Designing a minibinder against a fasciclin domain protein

The starting design was a helical minibinder of 65 residues: SAKEEIKFLKRFYEKYKEFLKKNGVDTSEIERKIEEYLNSPDPDAELLRAYVLYNRIKKIVKELQ

Its target was a fasciclin domain-containing protein from Actinomycetes, or possibly one domain of it: MTARKDGSARATETGPDAGAGRAPAVPVGIESVTVAASNNPLLTTLAAAVSGGFNPEVDLAEALDRAEYTVFAPVDSAFAALDPATLEVLRTDSATLMTILTYHAVPGRIAPEAIDGVLGTAEGSDVAVARSGDRITVNNATVIGGGVETANATVYLIDRVLIPPTVNRA

Predicted starting complex, target first:
């Protein structure tokens, strides 16, 4: 997988079948989720993290753009709130970064009126979405914006980084 | 293609299969997942899970060495 980042032919295979088969079902967004994140001024940290900008060994952009996802996207202030040791782990421990990032993606698109309950993430562990009045939470994070539609994903902005139960505290 | 990337995961696993067995890792579960992803009618939808599995195998190999 990391071999694909090293200038692999796989980058050129985001061509007609992958793109054409993933054309948006929702007309609002024509850009993929990773392009939309890179263009959002609140998501500069997440955009870098998923595209090799934090750790060159971790680049999920192709995988995130090839299928439909619900993405819980921590805003820049959510990343800034992590303690410095955790931030350092994200830059230096590719296995942990991959695990944390994939915990933010749920297969399939879930619209705002339907997002609720226990959802299985790409990482393998679950997140718990709860609704209370207008407030939507994902584990200990609050949804502060979203159902933002992109070509392939529905994005929910969150105020904390989700940490999967499988991540070591070391 | 997603299928070719999943085949890369399989080749990577095969390189370490005997090492993993000798160190007590449950290789049957790894093989079942790889075959599930390879046989999927939609390989693009499996790609992120394949990356997760690759990441886990790589970590296990590093820790056992």
């Amino acid at each position: 997988m990391t071999a694909r980042k090293d200038g692999s032919a796989r980058a050129t295979e985001t061509g007609p079948d992958a793109g054409a088969g993933r054309a948006p079902a929702v007309p609002v967004g024509i850009e993929s989720v990773t392009v939309a994140a890179s263009n959002n001024p609140l998501l500069t940290t997440l955009a870098a993290a998923v595209s090799g900008g934090f750790n060159p060994e971790v680049d999920l952009a192709e995988a995130l753009d090839r299928a439909e996802y619900t993405v819980f996207a921590p805003v820049d202030s959510a990343f800034a709130a992590l303690d410095p040791a955790t931030l350092e782990v994200l830059r230096t421990d590719s296995a942990t970064l991959m695990t944390i990032l994939t915990y933010h993606a749920v297969p399939g698109r879930i619209a705002p009126e339907a997002i609720d309950g226990v959802l299985g993430t790409a990482e393998g562990s679950d997140v718990a979405v709860a609704r209370s009045g207008d407030r939507i939470t994902v584990n200990n994070a609050t949804v502060i914006g979203g159902g933002v539609e992109t070509a392939n994903a529905t994005v929910y902005l969150i105020d904390r980084v989700l940490i999967p139960p499988t991540v070591n505290r070391a | 293609s997603a299928k070719e990337e999943i085949k890369f995961l399989k080749r990577f696993y095969e390189k370490y299969k005997e090492f993993l067995k000798k160190n007590g890792v449950d290789t049957s579960e790894i093989e079942r997942k790889i075959e599930e992803y390879l046989n999927s009618p939609d390989p693009d939808a499996e790609l992120l899970r394949a990356y997760v599995l690759y990441n886990r195998i790589k970590k296990i190999v590093k820790e056992l060495q």

Nothing here was tested at the bench, and every structure and change in binding is a computed prediction.

The binder lay against the target along its third helix. Near the start of that helix, Asp44 formed a salt bridge with target Arg66, while Leu47, Leu48 and Tyr51 gathered around target Ala63. Farther along, Val52 and Arg56 met target Glu123, and Asn55 and Lys59 rested on target Ala95. Each trial modified the best design so far, called the parent sequence.

1. A2V+L47K+A50G changed three binder residues: Ala2 grazed target Arg66, Leu47 leaned on target Ala63, and Ala50 had no lasting contact. The variant was predicted to bind far worse and could not be placed reliably on the target. A charge at a nonpolar contact or a helix-weakening glycine could each have been responsible.

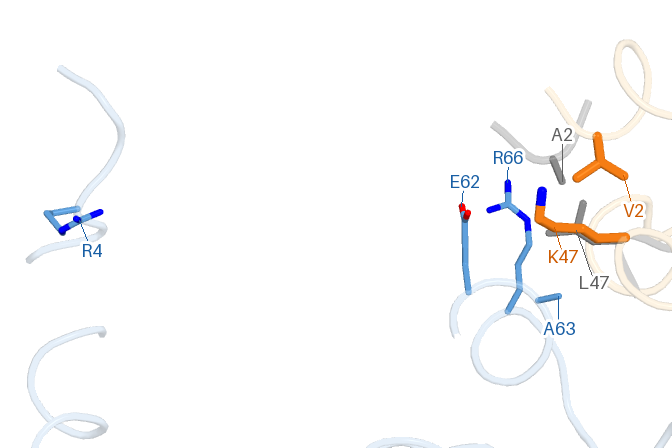
L47K and A2V near target Glu62, Ala63 and Arg66, with old side chains in gray, new ones in orange and target residues in blue. Throughout, dashed lines are the polar contacts of just the one model drawn; the text counts only contacts that most of the models share.

2. L48M replaced a leucine nestled among target Leu60, Ala63, Tyr69, Thr102 and Ala122. Predicted binding was about the same, and the parent sequence stayed. Methionine touched target Ala63, Leu64 and Tyr69, while binder Asn55 gained a hydrogen bond to target Thr99 and binder Arg56 lost its salt bridge. A flexible hydrophobic chain of similar size seemed an adequate stand-in.

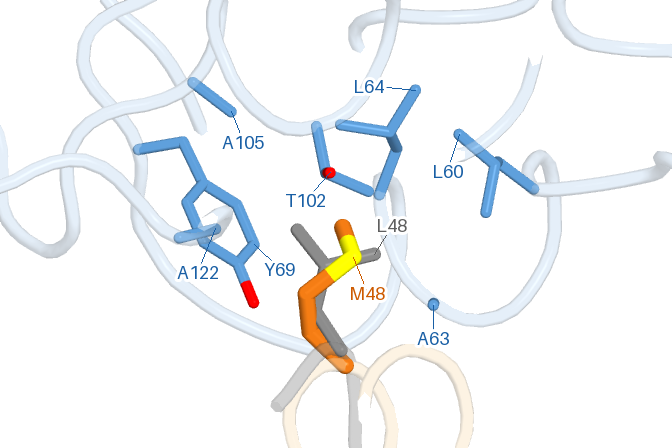
L48M among target Leu60, Ala63, Leu64, Tyr69, Thr102 and Ala122.

3. N55L exchanged an asparagine that hydrogen-bonded to the backbone of target Ala95 and lay against that residue and Met98. This design was predicted to bind much worse. Leucine kept both neighbors, but its side chain cannot form hydrogen bonds, and binder Arg56 also lost its bond to the backbone of target Glu123. Leucine may have added too little packing to repay those losses.

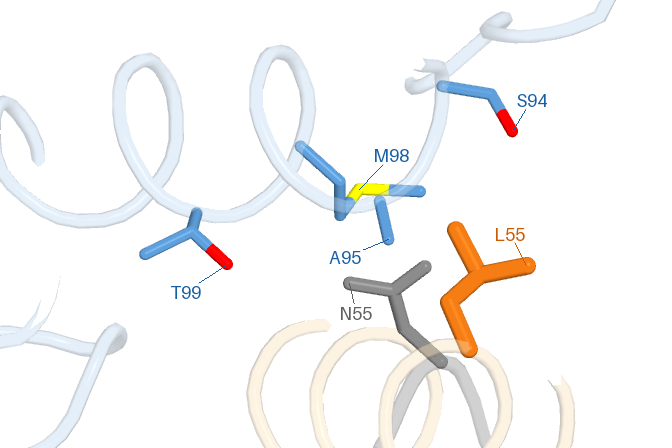
N55L beside target Ser94, Ala95, Met98 and Thr99.

4. D44E lengthened the acidic side chain that pressed against target Arg66 and paired with its charge. The result was predicted to bind worse. Glutamate kept the salt bridge but lost the close packing, and binder Glu5 picked up a bridge to the same arginine. A short side chain may simply have fitted more snugly.

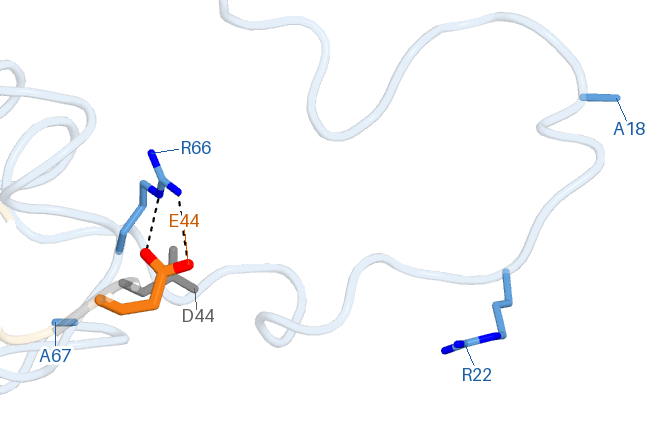
D44E with target Arg66 and Ala67.

5. E5W+A50W+K58V introduced three hydrophobic residues. Binder Glu5 had sat near the like charge of target Glu62, while Ala50 and Lys58 had no regular partner on the target. The combination was predicted to bind far worse. No dependable complex emerged, so there were no contacts to explain the loss, although two bulky tryptophans may have been hard to accommodate.

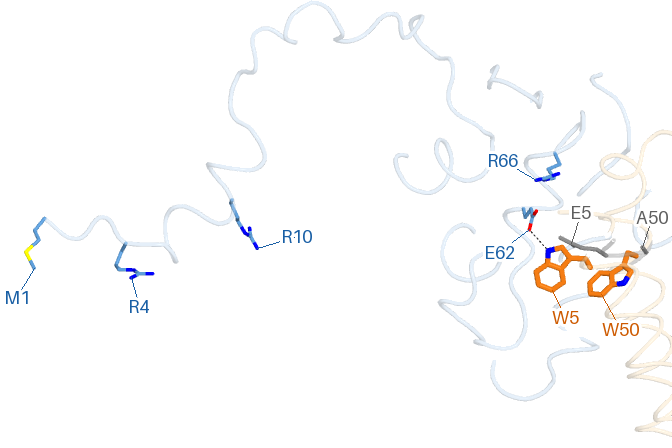
E5W and A50W with target Arg4, Glu62 and Arg66.

6. E5R+D44S+N55A reversed the charge near target Glu62, removed the acid paired with target Arg66, and trimmed the asparagine bonded to target Ala95. The variant was predicted to bind about as well as the parent sequence and was not kept. Arg5 bridged to target Glu62 but also approached the positive Arg66. Ser44 and Ala55 preserved the old packing, and binder Lys59 gained a salt bridge with target Asp93. Gains and losses may have canceled.

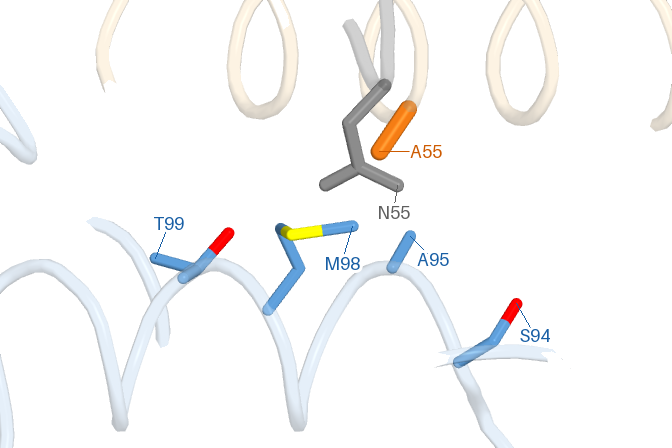
N55A next to target Ser94, Ala95, Met98 and Thr99.

7. L47A+L48Y+Y51L reworked the three binder residues around target Ala63, including the leucine that also reached target Leu60 and Tyr69. Binding was predicted to be far worse, with no convincing arrangement of the two proteins. Tyrosine may have crowded position 48 as its neighbors shrank, but the effects could not be separated.

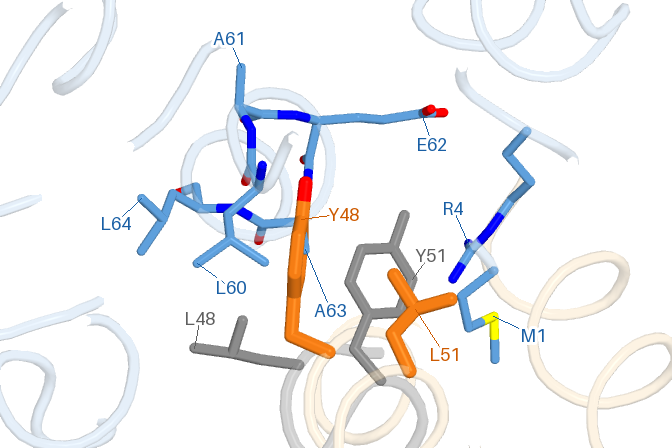
L48Y and Y51L overlaid on the parent pose, near target Leu60, Ala63 and Leu64.

8. V52L enlarged a valine that touched target Thr102 and Glu123. The design was predicted to bind better and became the parent sequence. Leucine kept both contacts and extended to target Met98 and Thr99. Binder Leu48 added target Leu64 and binder Asn55 bonded to target Ser94, though Arg56 gave up its hydrogen bond to the target backbone. The extra carbon probably filled space that valine left open, and leucine also tends to suit helices better.

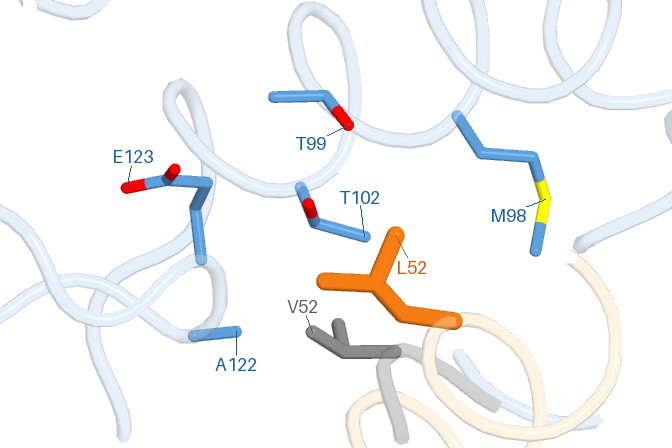
V52L against target Met98, Thr99, Thr102 and Glu123.

9. E5S+L48A+R56P altered the glutamate now paired with target Arg66, the leucine in the pocket by target Tyr69, and the arginine linked to target Thr99 and Glu123. This variant was predicted to bind much worse, and its position on the target was uncertain. Alanine probably left the pocket underfilled, and proline may have distorted the binding helix.

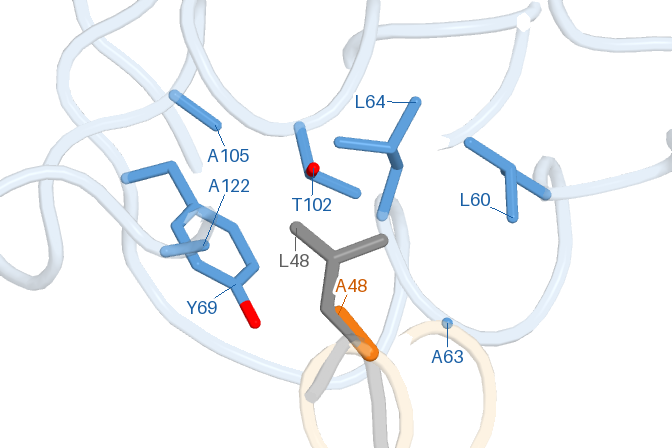
L48A overlaid on the parent pose, among target Leu60, Leu64, Tyr69 and Ala122.

10. A45Y+L52Y+N55D replaced an alanine that skimmed target Ala67 and Tyr69, the leucine over target Met98 and Thr99, and the asparagine bonded to target Ser94 and Ala95. Together they made predicted binding far worse. Tyr45 reached target Ala67, Glu68 and Pro107, and Tyr52 hydrogen-bonded to target Thr99. However, Asp55 retained only target Met98, and binder Arg56 lost both its hydrogen bond and its salt bridge. The broken polar links may have outweighed the added surface.

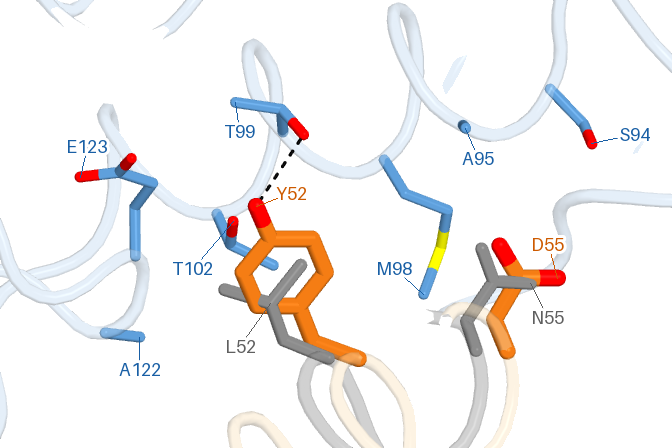
L52Y and N55D with target Ser94, Ala95, Met98, Thr99 and Glu123.

11. F19L changed a phenylalanine in the binder's first helix that had no persistent contact with the target. Predicted binding hardly moved, and the substitution was not adopted. Leucine stayed clear of the target too, which probably explained the lack of effect.

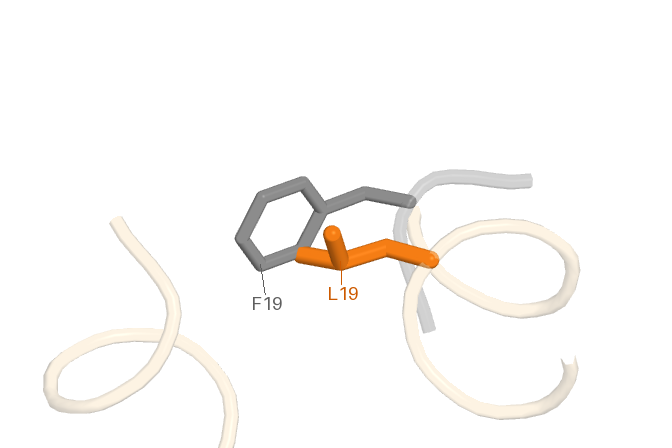
F19L, with no target residue near enough to be drawn.

12. L48F put an aromatic ring in place of the leucine surrounded by target Leu60, Ala63, Leu64, Tyr69, Thr102 and Ala122. With this one substitution, the design was predicted to bind far worse, and no trustworthy bound structure remained. Since methionine had been tolerated, the likely problem was shape: the pocket seemed unable to take a broad, rigid ring.

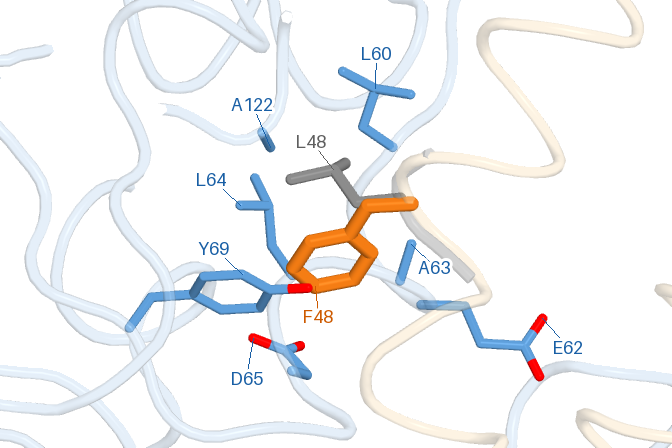
L48F overlaid on the parent pose, beside target Leu60, Ala63, Leu64 and Tyr69.

13. E5K flipped the charge of a glutamate that lay near target Glu62 and bridged to target Arg66. It was predicted to bind much as before, leaving the parent sequence in place. Lysine paired with Glu62 instead, and binder Leu47 lost contact with Arg66. With opposite charges close together on the target, either sign could apparently find a partner.

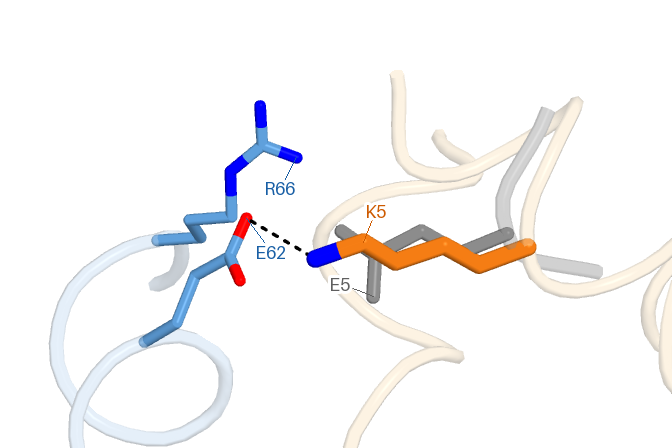
E5K with target Glu62 and Arg66.

14. E5D+R49S+R56Q shortened that same glutamate and removed two binder arginines: Arg49, which rested on target Ala122, and Arg56, which engaged target Thr99 and Glu123. The variant was predicted to bind worse. Ser49 found a hydrogen bond to the backbone of target Ala122, but Asp5 made no lasting contact and Gln56 only brushed target Thr99. The lost salt bridges were a plausible cause.

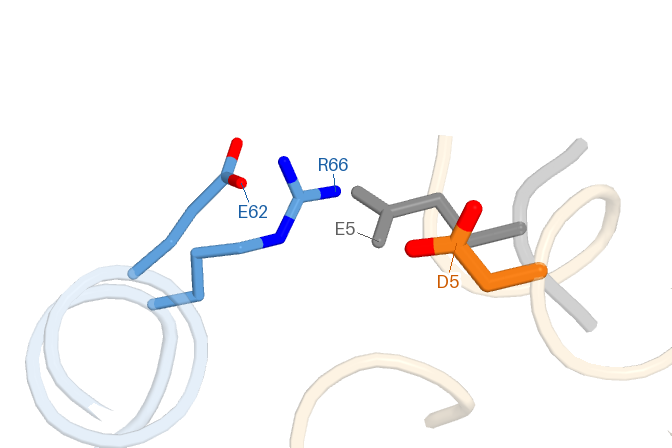
E5D near target Glu62 and Arg66.

15. E18D+D42E+N55F swapped two acidic residues that had no steady partners on the target, along with the asparagine that bonded to target Ser94 and Ala95 and touched Met98. This design was predicted to bind far better, and all three substitutions entered the parent sequence. Phe55 covered target Ser94, Ala95 and Met98 and stretched across to Glu57 and Val58 in a target loop. Binder Lys58 gained a salt bridge with that Glu57, while Leu52 slipped off target Thr102. Asp18 and Glu42 remained outside the interface, so the ring's wider reach was the likeliest explanation, although N55F was never tried alone.

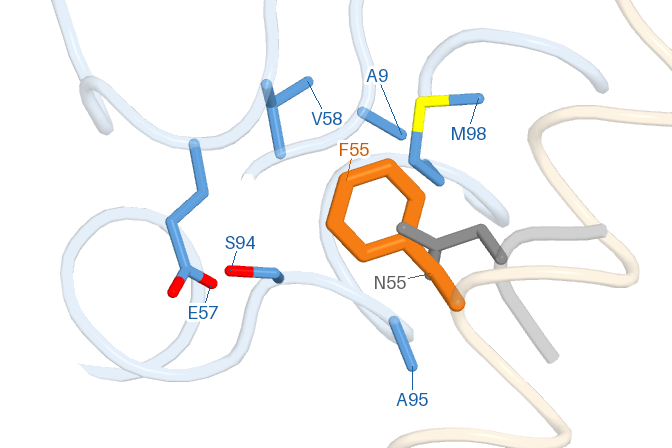
N55F among target Glu57, Val58, Ser94, Ala95 and Met98.

16. E4L+F55L+K59R changed a glutamate outside the interface, the phenylalanine spanning target Val58 and Met98, and a lysine that touched target Ala95 and paired with Asp93. Predicted binding was worse. The binder shifted, and Leu55 no longer reached target Val58. Arg59 kept the salt bridge and bonded to target Thr96, while binder Tyr51 left target Ala63 for Met98 and the backbone of Glu57 and Asp59. The smaller side chain at 55 may have cost more than these new bonds returned, though it was not the only change.

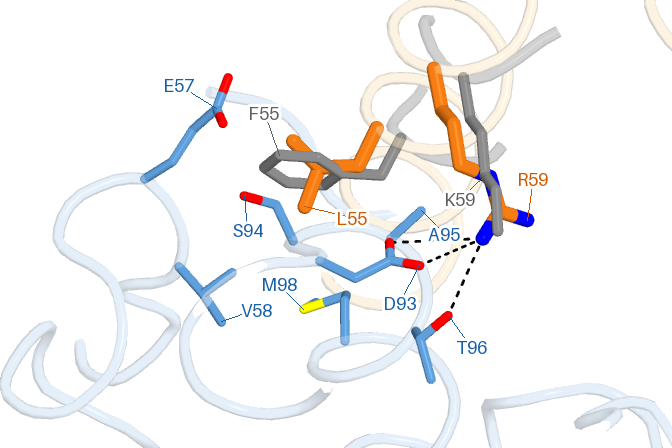
F55L and K59R with target Glu57, Val58, Asp93, Ala95, Thr96 and Met98.

17. L48A, this time alone, cut back the leucine enclosed by target Leu60, Leu64, Tyr69 and their neighbors. The variant was predicted to bind far worse and had no well-defined place on the target. A lone methyl group probably could not fill the hydrophobic pocket that anchored the helix.

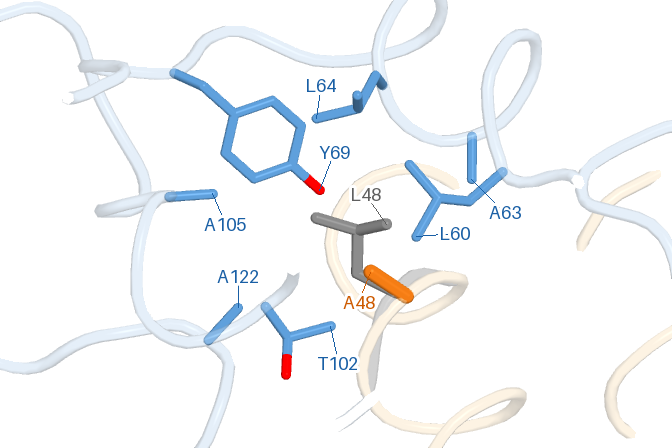
L48A overlaid on the parent pose, with target Leu60, Ala63, Leu64, Tyr69 and Thr102.

The best design came from trial 15 and carried E18D+D42E+V52L+N55F. It had a confidently modelled interface and was predicted to bind far better than the start.

Its sequence was: SAKEEIKFLKRFYEKYKDFLKKNGVDTSEIERKIEEYLNSPEPDAELLRAYLLYFRIKKIVKELQ

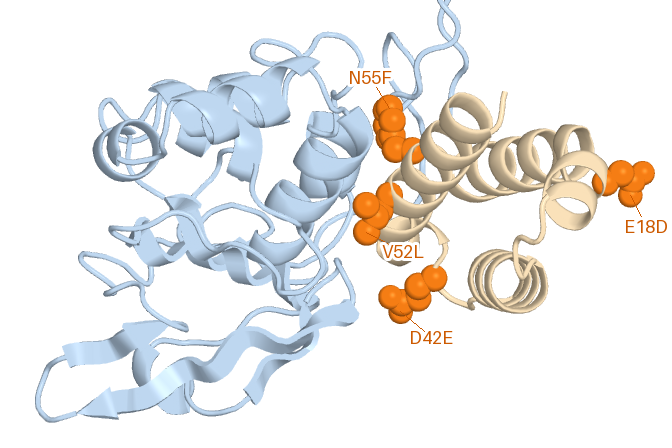
The final complex, with the target in pale blue, the binder in pale orange and the side chains changed by E18D+D42E+V52L+N55F as orange spheres.

For this target, the predictions favored one helix presenting a row of well-sized hydrophobic side chains at binder positions 48, 52 and 55. Position 48 called for leucine, or the similarly sized methionine, in the pocket by target Leu64 and Tyr69. At 52, leucine was preferred to valine and reached target Met98 and Thr99. At 55, the best design used phenylalanine to span target Val58 and Met98, whereas both variants with leucine there fared worse.

Around that row, the favored design kept Leu47 and Tyr51 on target Ala63 and matched the target's charges: binder Asp44 with target Arg66, and binder Arg56, Lys58 and Lys59 with target Glu123, Glu57 and Asp93, respectively. Binder position 5 accepted either charge. The predictions argued against alanine or an aromatic ring at 48 and against lengthening Asp44 to glutamate. Less certainly, since these appeared only alongside other substitutions, they also disfavored lysine at 47, aspartate at 55, and glycine or proline within the binding helix.